# An antibody Fv against a bacterial GRAM domain protein

Our target is a GRAM domain-containing protein from Gammaproteobacteria: MESQTIKSTVAAVQNGVARADGKLSLTVSDLSFVPYNTQLGLGPYSIPRGEITKVEKCLGKGGGIMPVTRDALRITLDGGKQFEFILANPEDWLALLTA

Our starting binder is an antibody Fv: VH: QVQLVQSGAEVKKPGSSVKVSCKASGGTLYRSSVSWVRQAPGQGLEWMGWIIPIADFANYAQKFQGRVIITADESSNTAYMELNSLKSEDTAVYYCAKGRDIDSDIVNIGDYRRLLIWGQGTMVTVSS VL: DIVLTQTPLSLPVSLGDQASISCRSSQSIEDSAGRTFLHWYLQKPGQSPKLLIYKVSDRASGVPDRFSGSGSGTDFTLKISRVEAEDLGVYFCSQETVEGTVTFGAGTKLELK

Computed backbone of the complex, before any changes:
Amino acid sequence: MESQTIKSTVAAVQNGVARADGKLSLTVSDLSFVPYNTQLGLGPYSIPRGEITKVEKCLGKGGGIMPVTRDALRITLDGGKQFEFILANPEDWLALLTA
Amino acid sequence: QVQLVQSGAEVKKPGSSVKVSCKASGGTLYRSSVSWVRQAPGQGLEWMGWIIPIADFANYAQKFQGRVIITADESSNTAYMELNSLKSEDTAVYYCAKGRDIDSDIVNIGDYRRLLIWGQGTMVTVSS
Amino acid sequence: DIVLTQTPLSLPVSLGDQASISCRSSQSIEDSAGRTFLHWYLQKPGQSPKLLIYKVSDRASGVPDRFSGSGSGTDFTLKISRVEAEDLGVYFCSQETVEGTVTFGAGTKLELK
């Protein structure tokens, strides 16, 4: 079952000090992240949209403690699991994910 | 606050097309969803599809796939629904409806859905 | 696809009566997070539909507390504790999937006896 892609973008996923660049893609049913470098241990991720409970802007950290960008989103799932993506135009993606 | 104003009534012949407009004021269509719903005289509501203008992505009910085109124009803050190959059973009032405006840095997804704010409706009559 | 069955299709009442309208789905419409996007709309004569109740039981802004929604699984109910003249019209239940597909019930006409 392959849904038509609504939008995709180059993004980075972050988890503490770890980060991986890849492609973030949205369909009607899923939000997917595919890392460019599979050896970094972050992703791929497939997030069912029906599990997402909250989307919020957050800070991108670039693998350190200090923020390096305001262009990031945090996706919270049912049960509290979170994913954070650094991406261009986070306000547009926030609207897109919650429309 | 947010209002949707639709274009005026239309009378069409079978086989032709109609394009209904839906202009928002007091808010924006660009960062929301816009749905189209029709209602034949004396009948219930029938969902036709939606667009997310920011992604230029439309999704259609199976019944209308191939006959309906939903678009949006950011500069005029207007959405459009075009229905092709009209038949007499397409005689109906056509409504646009929009979801919430996204104007905050945090959204809990369970609070708002599509079809929150409705336009006044546009009567389209298809007769030979 | 999901079918919503409303009963009754016509509900004659006297002002001040309690009214109860049923909406039954052909399958569970609860998402994986436990949310149920089952909504109720009122369409008064000559007007556009207006949202009354969303997510089964939450009243939309400006909706009087004489309107209440309840239900779970496949069975949902809208109740009006004391019908007023402005409550007359056609009530629709609807559901939406996470993918954005919308289905409506056939409607229940609330009308004076």
């Amino acid at each position: 079952m392959e849904s038509q892609t609504i939008k995709s973008t180059v993004a980075a996923v972050q988890n503490g000090v770890a980060r991986a660049d890849g492609k973030l893609s949205l369909t009607v049913s899923d939000l997917s992240f595919v890392p460019y470098n599979t050896q970094l241990g972050l992703g791929p991720y497939s997030i069912p949209r029906g599990e997402i409970t909250k989307v919020e802007k957050c800070l991108g950290k670039g693998g350190g403690i200090m923020p390096v960008t305001r262009d990031a989103l945090r996706i919270t799932l049912d049960g509290g699991k979170q994913f954070e993506f650094i991406l261009a135009n986070p306000e547009d993606w926030l609207a897109l994910l919650t429309a | 606050q947010v209002q949707l104003v639709q274009s005026g009534a239309e009378v069409k012949k079978p086989g032709s097309s109609v394009k209904v407009s839906c202009k928002a004021s007091g808010g924006t269509l660009y960062r929301s969803s816009v749905s189209w719903v029709r209602q034949a005289p004396g009948q219930g509501l029938e969902w036709m599809g939606w667009i997310i203008p920011i992604a230029d992505f439309a999704n259609y009910a199976q019944k209308f796939q191939g006959r309906v085109i939903i678009t949006a124009d950011e500069s005029s803050n207007t959405a459009y629904m075009e229905l092709n190959s009209l038949k007499s059973e397409d005689t109906a009032v056509y409504y646009c409806a929009k979801g919430r405006d996204i104007d905050s840095d945090i959204v809990n997804i369970g609070d708002y859905r599509r079809l929150l704010i409705w336009g006044q409706g546009t009567m389209v009559t298809v007769s030979s | 696809d999901i079918v919503l069955t409303q009963t009754p299709l016509s509900l004659p009442v006297s002002l001040g009566d309690q009214a109860s309208i049923s909406c039954r789905s052909s399958q569970s419409i609860e998402d994986s997070a436990g949310r149920t996007f089952l909504h109720w709309y009122l369409q008064k004569p000559g007007q556009s539909p207006k949202l009354l109740i969303y997510k089964v039981s939450d009243r939309a802004s400006g909706v009087p507390d004489r309107f209440s929604g309840s239900g779970s699984g496949t069975d949902f109910t809208l109740k009006i504790s004391r019908v007023e003249a402005e409550d007359l019209g056609v009530y629709f239940c609807s559901q939406e999937t996470v993918e954005g597909t919308v289905t409506f019930g056939a409607g229940t006409k609330l009308e004076l006896k």

The site includes the target's strand around T53 to K57, the neighboring turn at R49 and G50, the helix leading to the last residue, A99, and a patch around I6 and V28. Binder residues are marked VH or VL and numbered sequentially along each chain, without an antibody numbering scheme.

Every structure and effect here comes from prediction, and none has been confirmed by experiment. Each step edits the incumbent, the best design so far, and is judged against it.

## The strand and its neighboring turn

Step 1 is VH I106->P / VL R35->K, and computed binding goes down sharply. In the incumbent, VH I106 in CDR-H3 lies against target K54 and E56, while VL R35 in CDR-L1 hydrogen-bonds to the backbone of target G50 and I52. The variant has no reliable pose. Proline could distort the loop, and lysine offers fewer hydrogen bonds than arginine, but we cannot separate the two.

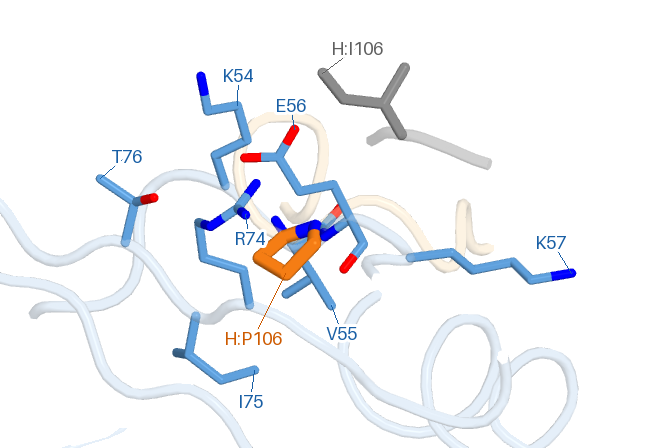
VH I106->P, overlaid on the incumbent's pose near target K54 to K57, with the old side chain gray, the new one orange and target residues blue. Only one of the repeated predictions is pictured each time, with dashes for its possible hydrogen bonds; the text counts only contacts that most of the models share.

Step 2, VL R35->S alone, is also predicted to bind far more weakly, again without a dependable pose. Serine is probably too short to reach the backbone of target G50 and I52, which suggests that arginine anchors VL to this turn.

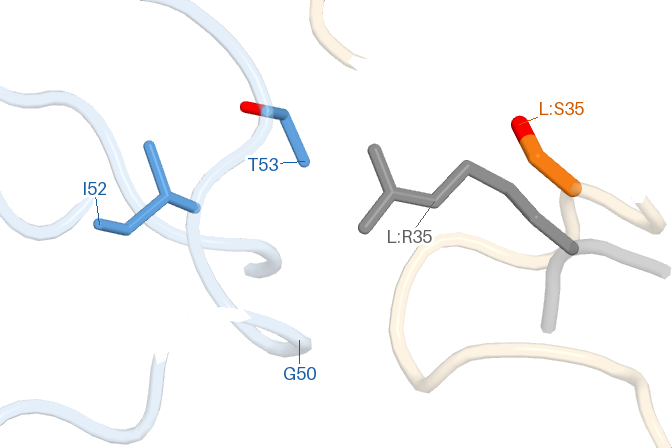
VL R35->S beside target G50, I52 and T53.

## The end of the helix

In step 3, VH R100->P comes out behind in the prediction. This CDR-H3 arginine hydrogen-bonds to the backbone of target T98, whereas proline makes no lasting contact. Farther away, VH R31 loses its salt bridge to target D92, so the disturbance seems to spread along the helix.

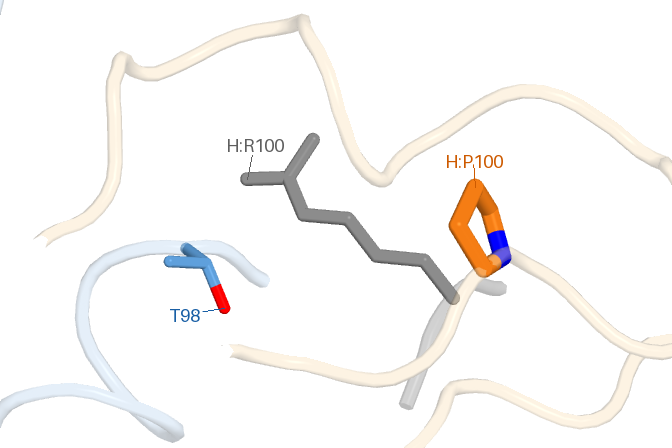
VH R100->P near target T98.

Step 4, VH R114->Q / VL E99->Q, gives a better predicted binder and becomes the incumbent. VH position 114 gives up its hydrogen bond to the backbone of target A99. VL Q99, in CDR-L3, now bonds to that backbone and keeps the contact with target V28. An amide can donate a hydrogen bond where glutamate cannot, a plausible advantage, though the credit belongs to the pair.

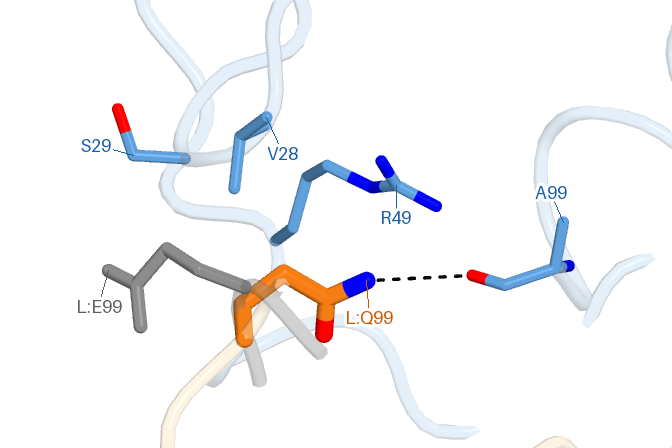
VL E99->Q among target V28, R49 and A99.

## The strand and the CDR-H2 patch

With step 5, VH I106->E, computed binding falls steeply, and the model cannot settle on a pose. Isoleucine lies across target K54 and E56. Glutamate might attract the first and repel the second, but without a pose that remains a guess.

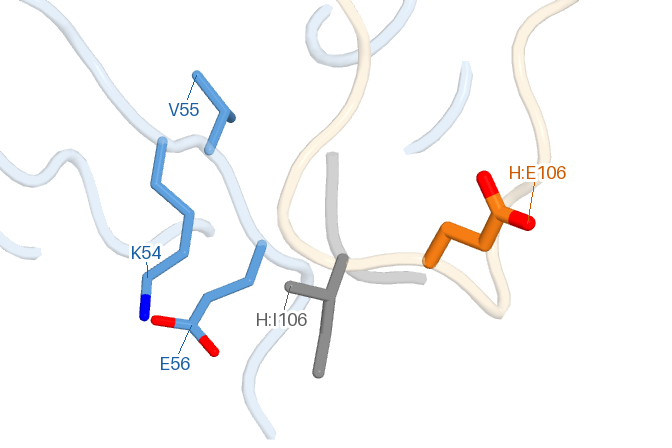
VH I106->E, overlaid on the incumbent's pose near target K54, V55 and E56.

For step 6 we have VH I54->L, which is predicted to bind more tightly and is carried forward. Leucine keeps this CDR-H2 position against target D92 and L96 and also reaches K7, while VH I52 picks up target L96. The two side chains are equal in size, so the gain probably comes from shape.

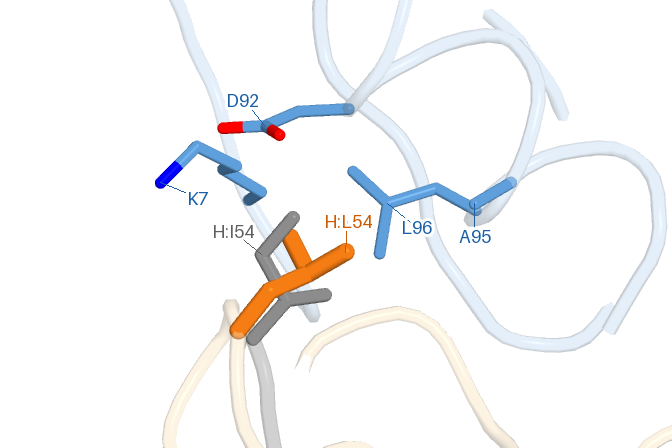
VH I54->L beside target K7, D92 and L96.

Step 7, VL Q99->I, leaves computed binding about level, and glutamine stays. Isoleucine still touches target V28 and adds R49. It has no side-chain donor, so a hydrogen bond from this position appears dispensable.

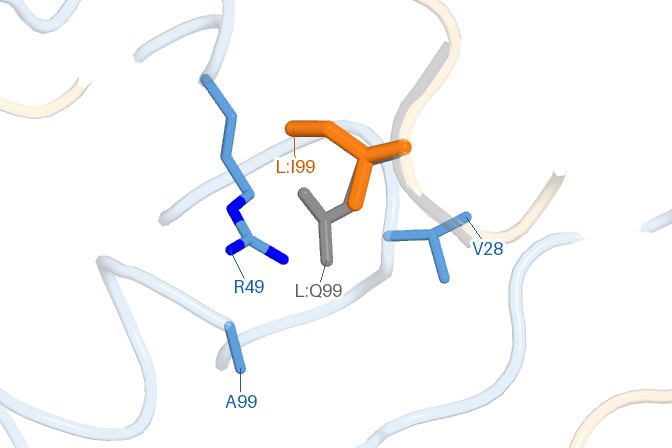
VL Q99->I among target V28, R49 and A99.

Step 8, VH I106->Y / VL A33->S, is computed to be strongly unfavorable. Tyrosine still meets target K54 and E56, and the CDR-L1 serine meets target D78 as alanine does. Elsewhere, VH R31 loses target E91 and VH I52 loses target L96. These contacts hardly explain so large a drop, and either edit could be responsible.

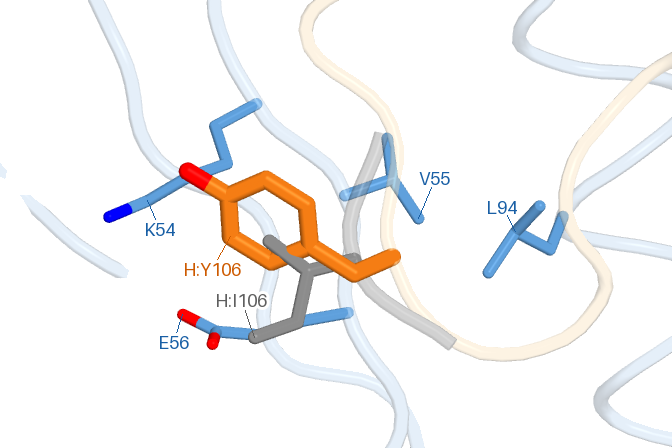
VH I106->Y near target K54, E56 and L94.

Step 9 brings VH F57->Y, a much poorer predicted binder. Phenylalanine in CDR-H2 touches target Q4, T5, I6 and V28, while tyrosine keeps only I6. The added hydroxyl may lack room or a polar partner, pushing the ring out of place.

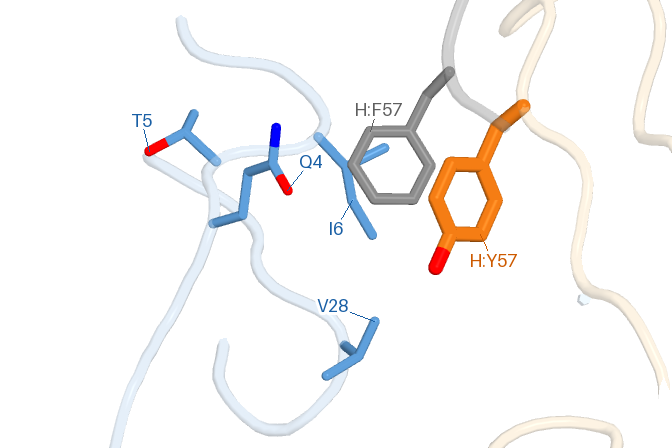
VH F57->Y with target Q4, T5, I6 and V28.

## Between strand and helix

In step 10, VH V107->Q comes out far behind in the prediction. Both residues pair with the backbone of target V55 and rest against L94 and T98. The likely cost is fitting a longer, polar side chain into a space that suits valine. VH R113 also moves near the like charge of target R49, and VH I52 loses its helix contacts.

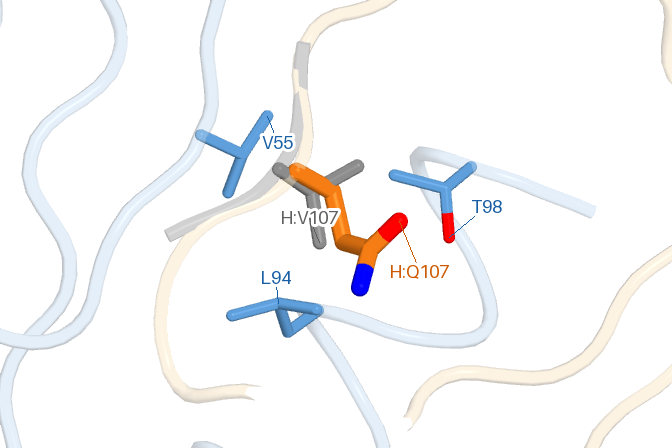
VH V107->Q among target V55, L94 and T98.

Step 11 is VH A55->R, and computed binding drops a long way. The small CDR-H2 alanine sits against target I6, and with arginine no trustworthy pose emerges. Crowding by the long, charged side chain is a reasonable inference.

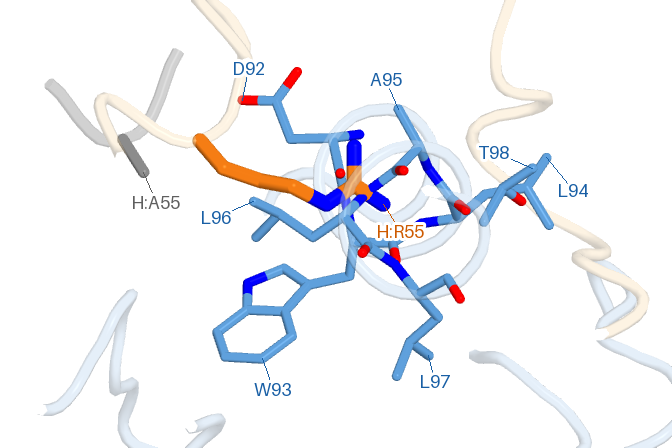
VH A55->R, overlaid on the incumbent's pose beside the target helix from D92 to T98.

With step 12, VH I106->F, the design is predicted to bind much more weakly. The ring keeps target K54 and E56, and only the contact of VH R31 with target E91 disappears, so contacts explain little. Together with the tyrosine variant, this suggests that aromatic rings fit poorly here. Isoleucine's branched shape may help keep the loop extended.

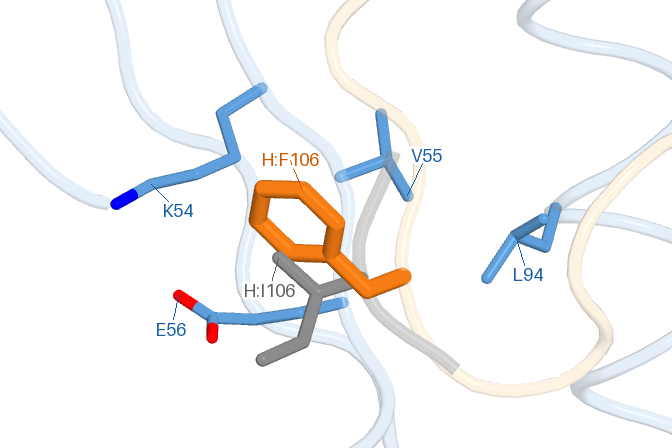
VH I106->F near target K54, E56 and L94.

Step 13, VH N108->E / VL D31->P, makes little difference to computed binding and is set aside. In CDR-H3, asparagine only grazes target T53 and K54, and glutamate rests on K54 without a salt bridge. In CDR-L1, proline drops a faint contact with target G50. Both positions look peripheral, although opposing effects could cancel.

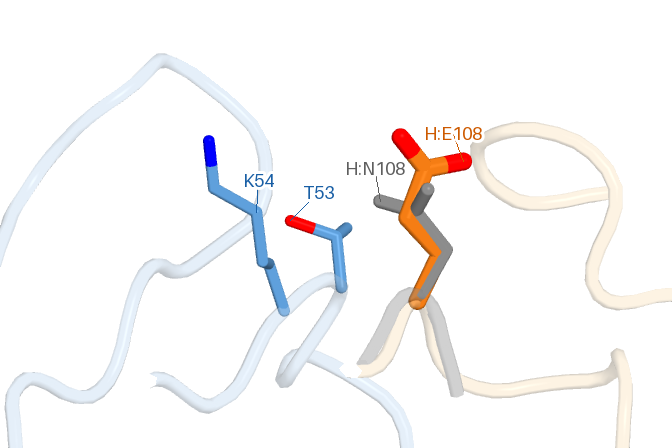
VH N108->E beside target T53 and K54.

## CDR-H3 and CDR-H1

At step 14, VH G99->R, computed binding goes up, and we have a new incumbent. Glycine at the base of CDR-H3 has no consistent target contact. Arginine hydrogen-bonds to the backbone of target T98 and A99, and its long reach and positive charge plausibly suit the exposed oxygens at a helix end.

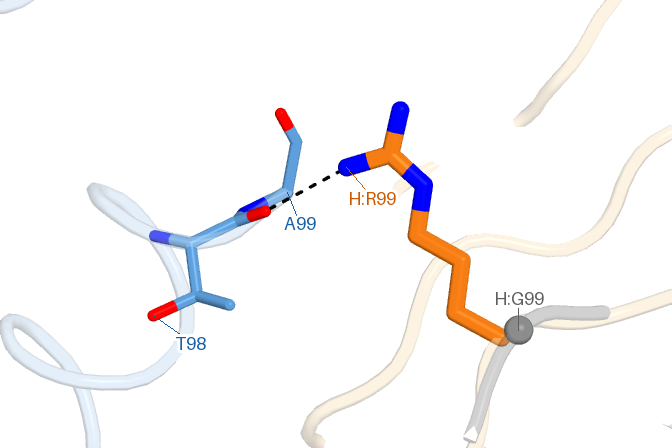
VH G99->R near target T98 and A99.

Step 15, VH Y30->D / VH R99->S, is a poorer predicted binder. Serine loses both backbone bonds, and aspartate in CDR-H1 loses tyrosine's light touch on target D92. VH L54 also slips from target K7, and VL Q99 loses its bond to target A99. The result agrees with arginine's value, but the aspartate may share the blame.

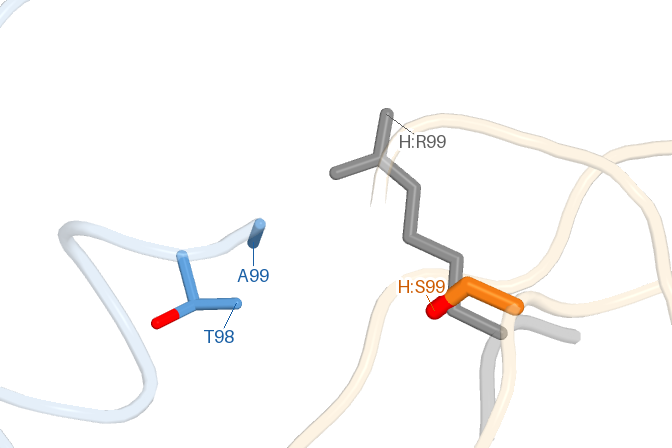
VH R99->S near target T98 and A99.

Step 16, VH L29->F / VH I106->E, comes out roughly even in the prediction, so the incumbent stands. Neither CDR-H1 side chain holds a contact with the target. Glutamate keeps isoleucine's neighbors, forming a salt bridge with target K54 while sitting near the like charge of E56, effects that may offset. The same edit fares very badly in step 5, so its cost apparently depends on the rest of the binder. We cannot tell whether VH F29 or the edits adopted since then make the difference.

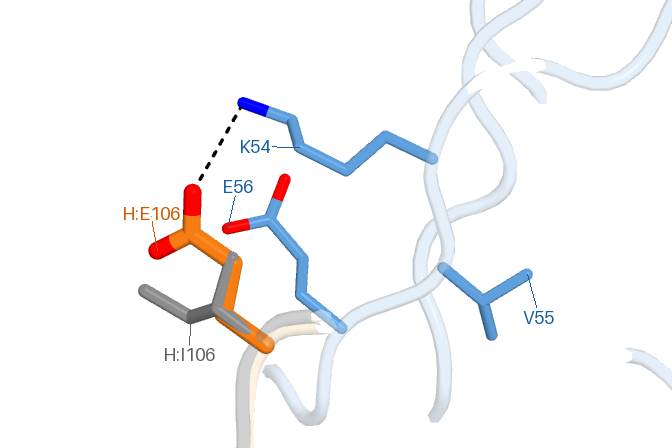
VH I106->E beside target K54, V55 and E56.

## The whole interface

The best design comes from step 14 and carries VH I54->L / VH G99->R / VH R114->Q / VL E99->Q. It is predicted to bind far more tightly than the start, with a confidently modelled interface.

Its sequence is: VH: QVQLVQSGAEVKKPGSSVKVSCKASGGTLYRSSVSWVRQAPGQGLEWMGWIIPLADFANYAQKFQGRVIITADESSNTAYMELNSLKSEDTAVYYCAKRRDIDSDIVNIGDYRQLLIWGQGTMVTVSS VL: DIVLTQTPLSLPVSLGDQASISCRSSQSIEDSAGRTFLHWYLQKPGQSPKLLIYKVSDRASGVPDRFSGSGSGTDFTLKISRVEAEDLGVYFCSQETVQGTVTFGAGTKLELK

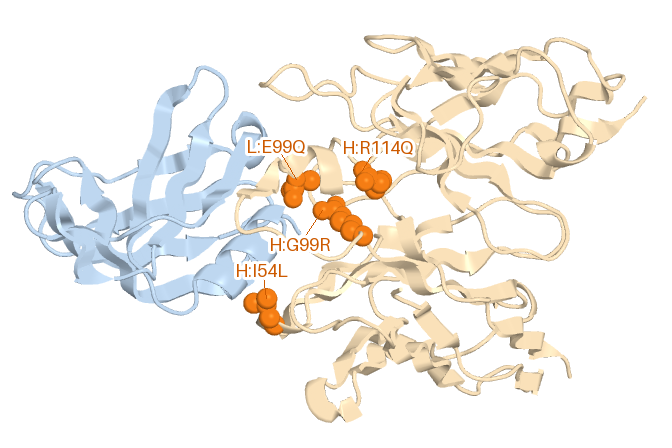
The final complex, with the target pale blue, the binder pale orange and side chains that differ from the start as orange spheres.

So what does this target want? The predictions favor a CDR-H3 that runs along its strand, with VH D105, V107 and I109 bonding backbone to backbone with target K57, V55 and T53. VH D105 adds a salt bridge to target K57. VH 107 does better with compact, nonpolar valine than with glutamine, and isoleucine is the dependable choice at VH 106.

They also favor arginines that reach exposed backbone, VL R35 at target G50 and I52, and VH R99 at target T98 and A99. VH R31 supplies a salt bridge to target D92. On CDR-H2, the preference is for closely fitted nonpolar side chains: leucine at VH 54, alanine at VH 55 and phenylalanine at VH 57. VL 99 accepts glutamine or isoleucine.

The predictions argue against shortening those backbone-binding arginines, and against proline at VH 100, arginine at VH 55, tyrosine at VH 57 and aromatic rings at VH 106. Glutamate at VH 106 is a risk, tolerated in only one of the two backgrounds tried.